The target is holo-[acyl-carrier-protein] synthase from Elusimicrobiota: MNVGIDIEEVERFVKYVRDKKFLERIFAKEEISYSIPRKNVAQYLAARFAAKEAVWKALSTRNKKFTIADISVRNTKDGKPQVYIKNKKYKRIDISLSHTDKYVAAVAIAF

The starting binder is a nanobody: DVQLQASGGGSVQAGGSLRLSCVASQNLSRFSRFGWYRQVPGSQRERVALIHHELIDYAGSVEGRFTISRDNAKNSIYLQMNNLKPEDSAVYYCRASTNGSYWGQGTQVTVSS

Folding the sequences together gives this model.
Amino acid sequence: MNVGIDIEEVERFVKYVRDKKFLERIFAKEEISYSIPRKNVAQYLAARFAAKEAVWKALSTRNKKFTIADISVRNTKDGKPQVYIKNKKYKRIDISLSHTDKYVAAVAIAF
Amino acid sequence: DVQLQASGGGSVQAGGSLRLSCVASQNLSRFSRFGWYRQVPGSQRERVALIHHELIDYAGSVEGRFTISRDNAKNSIYLQMNNLKPEDSAVYYCRASTNGSYWGQGTQVTVSS
Repeated sequence: MNVGIDIEEVERFVKYVRDKKFLERIFAKEEISYSIPRKNVAQYLAARFAAKEAVWKALSTRNKKFTIADISVRNTKDGKPQVYIKNKKYKRIDISLSHTDKYVAAVAIAF
Repeated sequence: DVQLQASGGGSVQAGGSLRLSCVASQNLSRFSRFGWYRQVPGSQRERVALIHHELIDYAGSVEGRFTISRDNAKNSIYLQMNNLKPEDSAVYYCRASTNGSYWGQGTQVTVSS
């Protein structure tokens, strides 16, 4: 069992909200589609990045075969976050997210 | 374990440029964060630049003048410092981290007016 955690400031992502090339380089289209229509776009982007980082840390090995851009977090209709790596659903990992107005936190547990 | 070797410091006149290099003994893909820090004697180290995966942040005092970059093939992180000012004089340290941190030895930058 491995654990990854990340905390991000929402403000850090404000400058990226309108930077389409940056967003497409880092986030999957599903993450962008989920985040852009929201009122607090920067918060949703920060949450997705924190989740990617938490997953990246939880799956940490010496020879990583994927980058943070390869990880996407997509919600089910019930709102449960699901992890995909290179567009394949990754089983045996759970994530949880929490936020304030200024901060987001993500935890990932790989089992 | 992980060793970081910083180099590229030196003396330069105000307005000049320097490029710092930091070579890691292991593949950079192990780390989520890479940073350059500087320290003037009697003060705490301050972060001047950070790469966190694809995100890049700068201290306000260096934004627009300094550029941090990485070259995975050379296991190297760089700091391009342009339009240098006397207040940029310091010992510069590189750092690589994920859960724990590894520091390079410092490299001195001296900017004369």

The site is mostly helical, with a hydrophobic patch (target F13, Y16, F22, I26, F49) beside charged residues (target D6, R12, R25, E53, K57). The binder meets it mainly through CDR1 and CDR2. Numbering is sequential along each chain, not an antibody scheme. All structures and binding effects are computed, not measured, and may be mistaken. Each mutant is built on and compared with the reference, the best design so far, initially the starting binder.

Is the H52Q/L55D mutant predicted to bind better than the reference?

Result: No, far more poorly, and it cannot be placed reliably. In the reference's CDR2, H52 hydrogen-bonds to target R12, and L55 lies against target F13, Y16, F22 and F49. Burying a carboxylate among those rings is probably costly, though the two replacements are not separated.

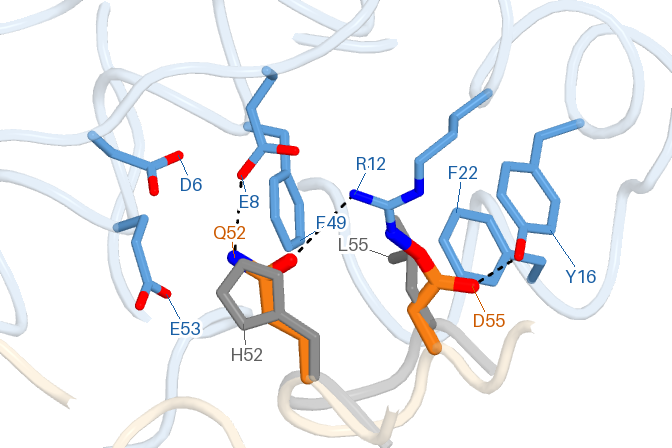
H52Q/L55D near target R12, F22, F49 and E53, with old side chains gray, new ones orange and target residues blue. Only one of the repeated predictions is pictured each time, with dashes for its possible hydrogen bonds; the discussion ignores those that don't recur across predictions.

Is H53F/E54Y modelled as a stronger or weaker binder?

Result: Neither; it is about on par, and the reference stays. In CDR2, F53 keeps H53's packing on target F49 and I68 but not its hydrogen bond to E53. Y54 rests against target R25 instead of forming a salt bridge. Binder D57 loses target K15, while binder H52 gains a hydrogen bond to E53, perhaps compensating.

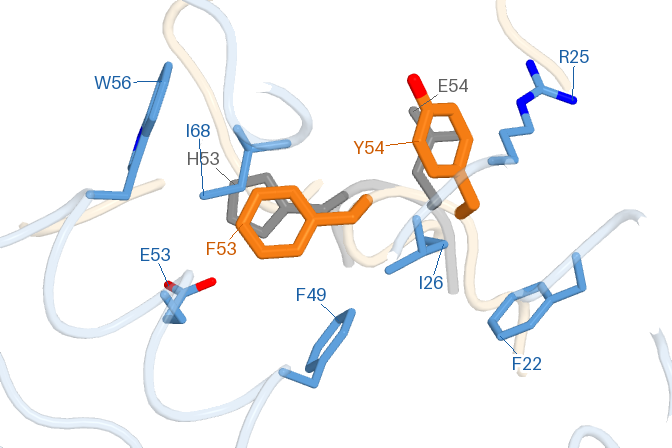
H53F/E54Y near target R25, I26, F49, E53 and I68.

With S29P/S32G/L55D, should we expect improvement?

Result: No, expect a large decline, with no dependable pose. In CDR1, S29 only grazes the target, but S32 hydrogen-bonds to target E53, which a glycine side chain cannot do. Proline and glycine may also reshape the loop. Aspartate at 55 is again a suspect.

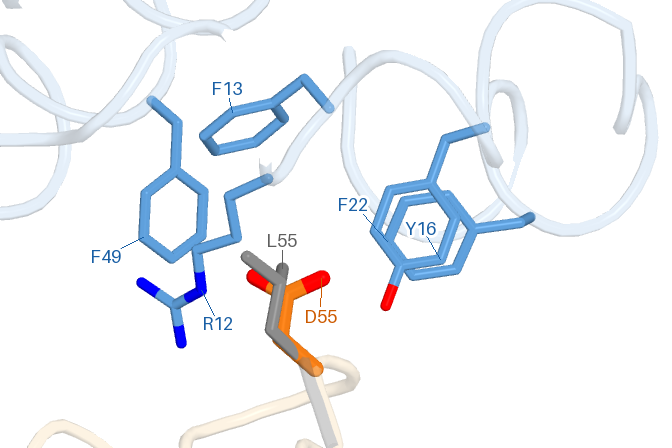
L55D, overlaid on the earlier design's pose, near target F13, Y16, F22 and F49.

What is the predicted verdict on S32L/D57F?

Result: Strongly detrimental, and the binding mode is uncertain. Leucine is bulkier than S32 and cannot hydrogen-bond to target E53. Phenylalanine cannot form the salt bridges that D57, in CDR2, makes with target R12 and K15. Either replacement could be responsible.

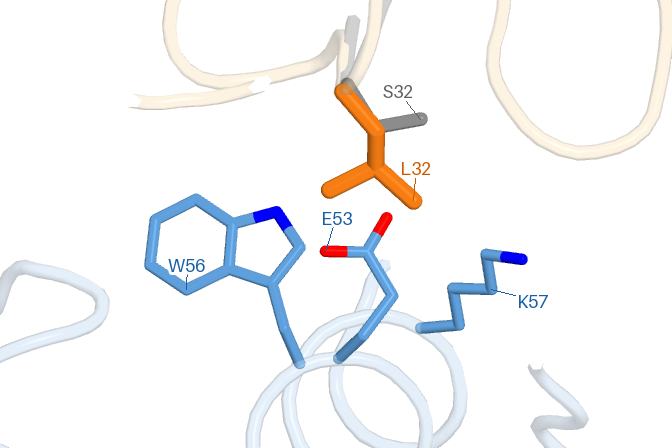
S32L near target E53, W56 and K57.

Would H53R be expected to bind more weakly or more strongly?

Result: More weakly, most likely, and no convincing pose emerges. H53 packs against target F49, W56 and I68 while hydrogen-bonding to E53. Since phenylalanine was tolerated alongside E54Y, this niche seems to suit a ring better than a long, charged side chain.

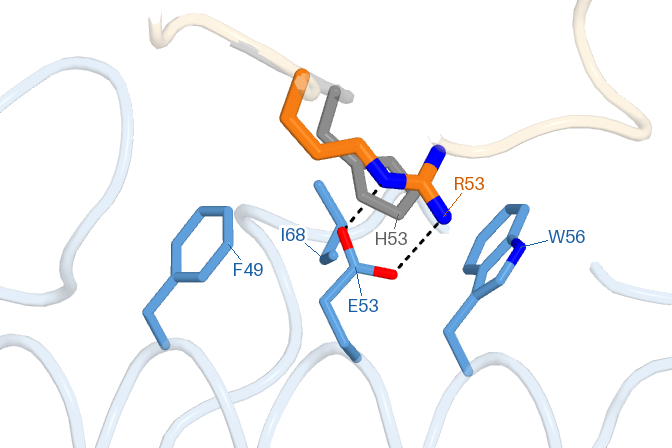
H53R near target F49, E53, W56 and I68.

Is S32M/E54W predicted to enhance affinity, reduce it or be neutral?

Result: It reduces predicted affinity greatly and leaves the pose unresolved. The replacements remove S32's hydroxyl beside target E53 and E54's salt bridge with target R25. Tyrosine at 54 was tolerated alongside H53F, so added bulk at either position seems a likelier cause than the lost bridge.

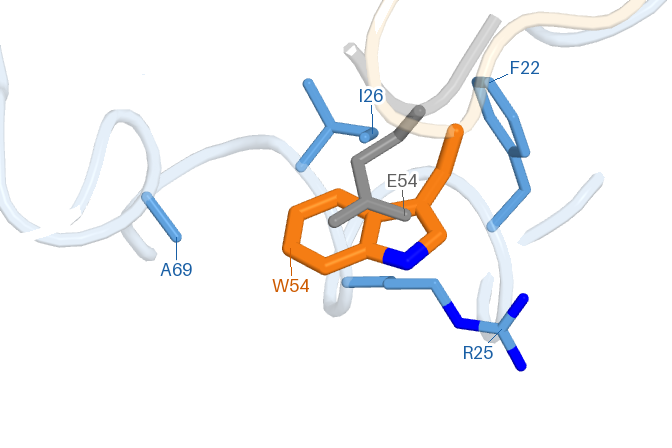
E54W near target F22, R25 and I26.

Is D57E/T98A a better binder in the prediction?

Result: Yes, and it becomes the reference. The longer E57 keeps the salt bridge to target R12, packs against it and hydrogen-bonds to Y16, giving up K15. In CDR3, T98 made little contact, whereas A98's backbone hydrogen-bonds to target K57. Binder H52 gains a hydrogen bond to target E53, and binder L55 loses touch with R12 and F13. Neither replacement can be credited alone.

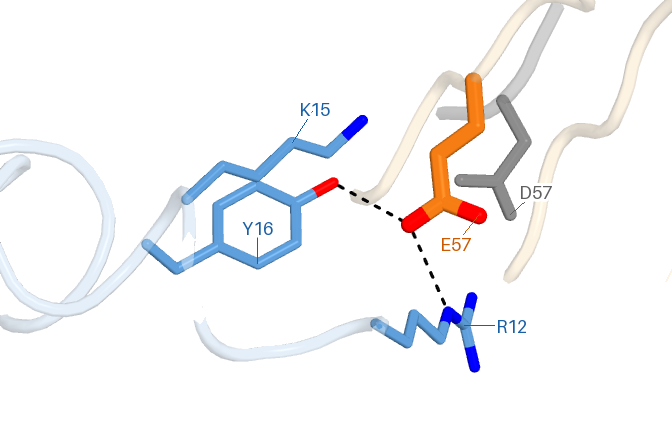
D57E near target R12, K15 and Y16.

Does F31L/L55T come out stronger or weaker in the model?

Result: Much weaker, with no trustworthy placement. F31, in CDR1, only brushes target W56, while L55 packs on target F22, I26 and F49. A small, polar threonine would probably cover that patch poorly, although F31L may contribute.

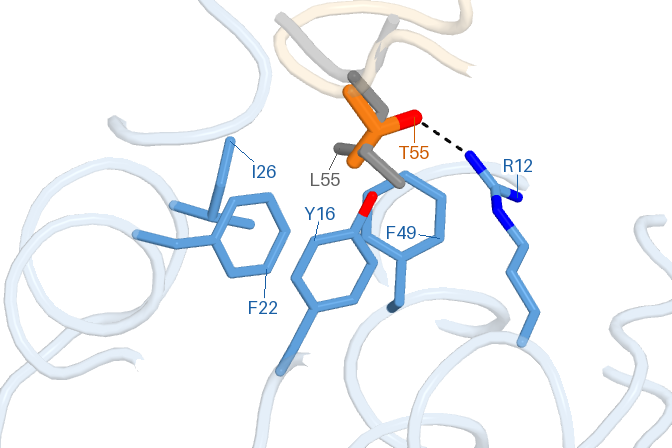
L55T near target F22, I26 and F49.

If we introduce I56V, should we expect a gain?

Result: No, expect no meaningful change, so I56 stays. Neither side chain at this CDR2 position contacts the target consistently, which probably explains why a methyl group matters so little.

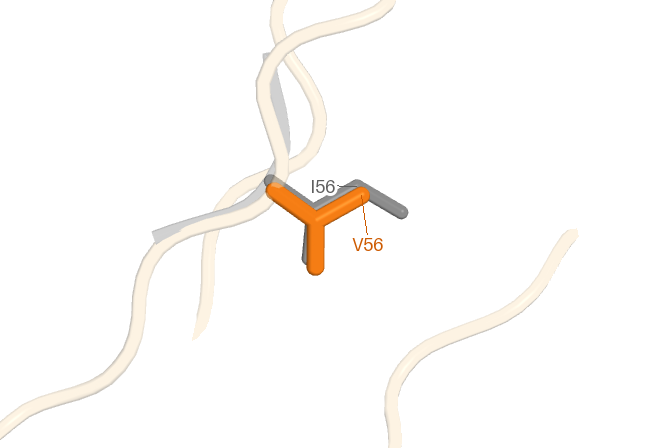
I56V, with no target residue close enough to draw.

What is the computed verdict on F31W/N99D?

Result: Detrimental. W31, like F31, scarcely reaches target W56. In CDR3, N99 hydrogen-bonds to target S60 and the K57 backbone; D99 loses both bonds, plausibly because aspartate lacks the amide's donor group. Binder R33 also loses its salt bridge with target E53. The blame cannot be divided.

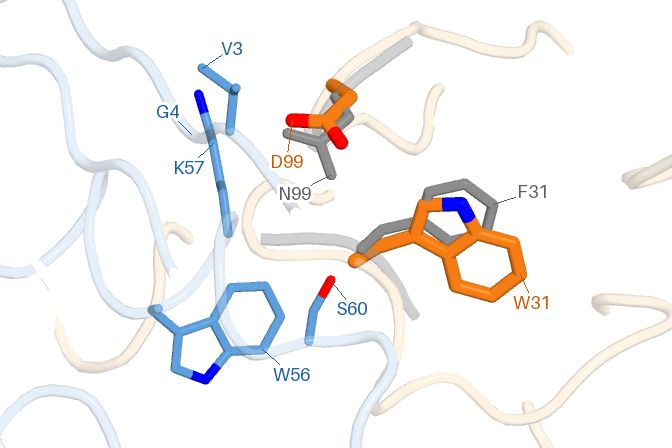
F31W/N99D near target W56, K57 and S60.

Would R33N be predicted to weaken binding or strengthen it?

Result: Weaken it, most likely. R33, in CDR1, forms salt bridges with target D6, E8 and E53, despite the like charges of target R12 and K57 nearby. The short, neutral N33 merely grazes E53. Binder L55 regains target R12, but that apparently does not offset the lost charge pairing.

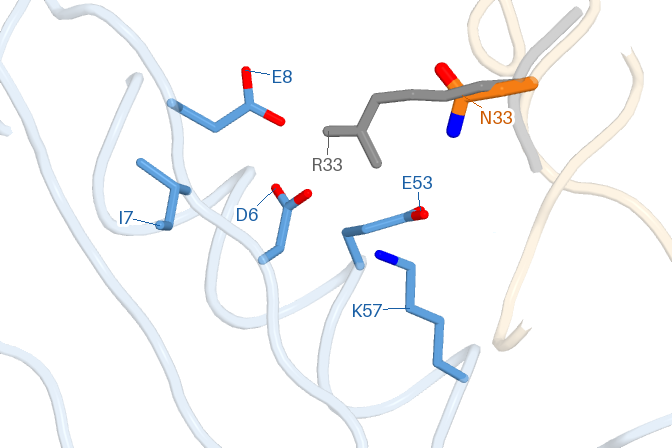
R33N near target D6, E8, E53 and K57.

How should we classify the predicted effect of L55I on affinity?

Result: Affinity-enhancing, and this mutant is the new reference. Both side chains pack on target F22, I26 and F49, so the contacts do not explain the gain. Isoleucine's branching may fit the patch better.

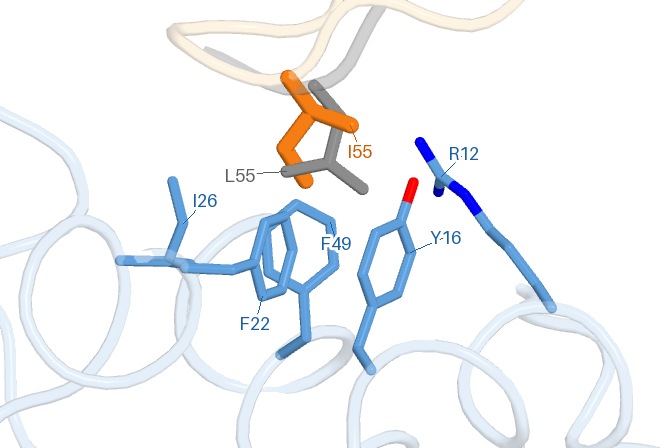
L55I near target F22, I26 and F49.

Is F34L/H52Q/G100R expected to bind better than the reference?

Result: Yes, and all three replacements carry forward. Q52 keeps histidine's hydrogen bonds to target R12 and E53, as suits an amide that both accepts and donates. Positions 34 (CDR1) and 100 (CDR3) stay without lasting target contact, and binder N99 loses its bond to the target K57 backbone. The contacts leave the gain unexplained, but glutamine's success here points to L55D as the trouble in H52Q/L55D.

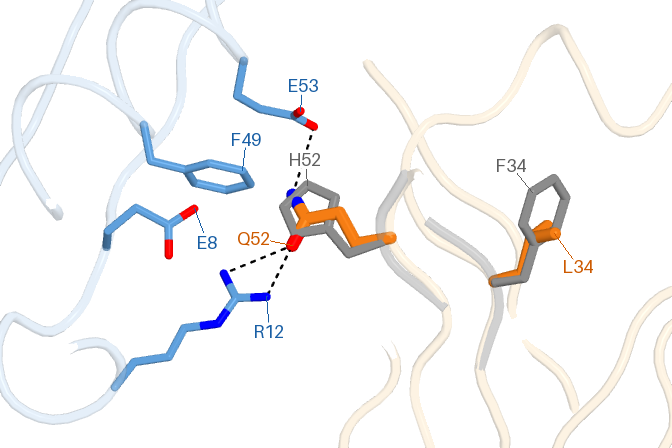
F34L/H52Q near target R12, F49 and E53.

Is I55F/E57R stronger or weaker, as modelled?

Result: Stronger, so it becomes the reference. F55 keeps target F22, I26 and F49 and adds R12, F13 and Y16, while R57 gives up E57's bonds to target R12 and Y16. In CDR1, N27 now packs on target N63 and S29 hydrogen-bonds to K64, though R33 loses D6 and E8. Fuller coverage of the aromatic patch is a plausible cause, but F55 is not tested alone.

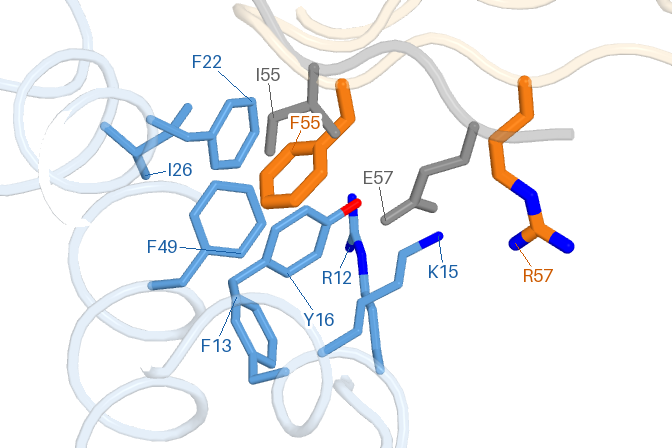
I55F/E57R near target R12, F13, Y16, F22 and F49.

Should we expect S32Q to improve the binder?

Result: No, expect a steep decline. Q32 still hydrogen-bonds to target E53 and packs on K57, and now also presses against E53. The contacts show no obvious loss, so crowding is only an inference. Together with the glycine, leucine and methionine mutants, this suggests a need for a side chain both small and polar.

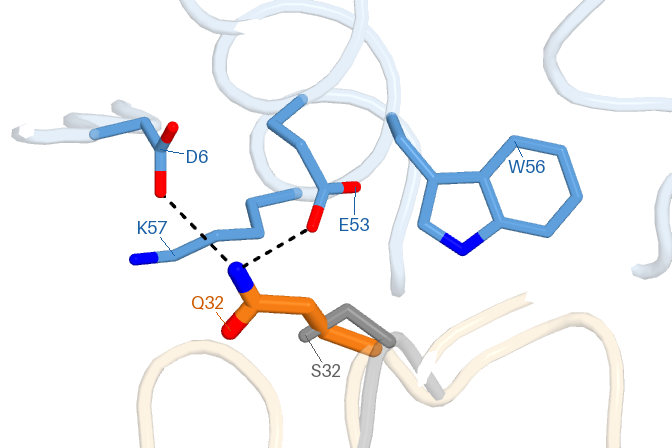
S32Q near target E53, W56 and K57.

What verdict does the prediction give on F55W/N99S?

Result: Detrimental. W55 retains most of F55's packing and hydrogen-bonds to target Y16, but loses I26. The shorter S99 lacks N99's hydrogen bonds to target S60 and the backbones of V3 and K57 (a bond the reference has regained). Binder E54 also loses target F22, and binder R57 sits near the like charge of target R12. Either replacement may be at fault.

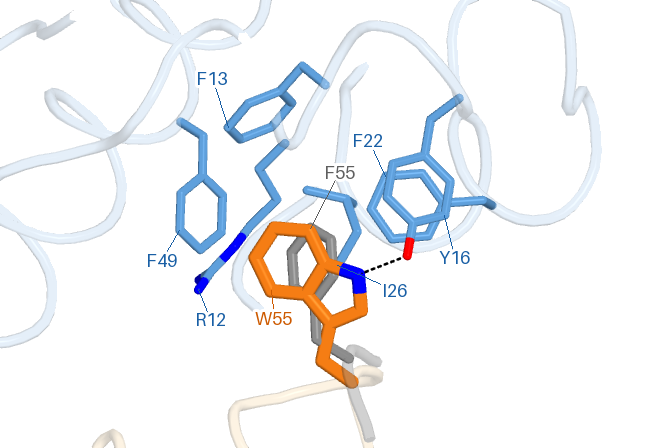
F55W near target F13, Y16, F22, I26 and F49.

The best design overall carries F34L/H52Q/L55F/D57R/T98A/G100R relative to the start. It is predicted to bind far better, with a confidently modelled interface.

Its sequence is: DVQLQASGGGSVQAGGSLRLSCVASQNLSRFSRLGWYRQVPGSQRERVALIQHEFIRYAGSVEGRFTISRDNAKNSIYLQMNNLKPEDSAVYYCRASANRSYWGQGTQVTVSS

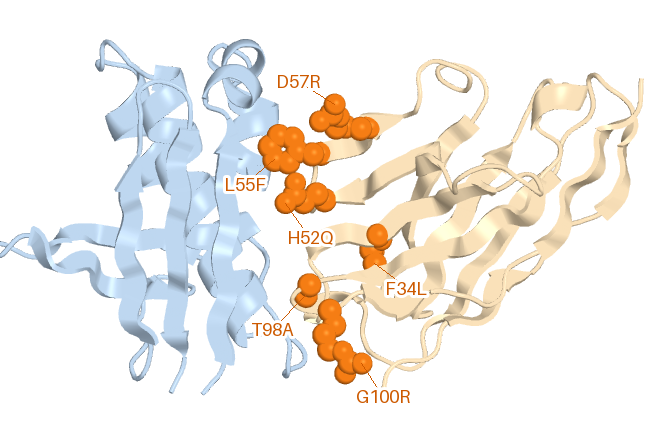
The final complex, with the target pale blue, the binder pale orange and side chains that differ from the start as orange spheres.

For this target, the predictions favor a hydrophobic side chain at binder position 55, against target F22, I26 and F49. Isoleucine beats leucine, and the best design has phenylalanine; mutants with aspartate, threonine or tryptophan there lose ground, though always alongside other replacements.

Around target E53, they favor serine at binder 32, arginine at 33, glutamine or histidine at 52, and a ring at 53 that also packs on target F49 and I68. Asparagine at binder 99 supplies hydrogen bonds to target S60 and nearby backbone. The salt bridges from binder 54 and 57 appear negotiable. The changes to avoid are enlarging 32, removing the charge at 33, and putting charge at 53 or 55.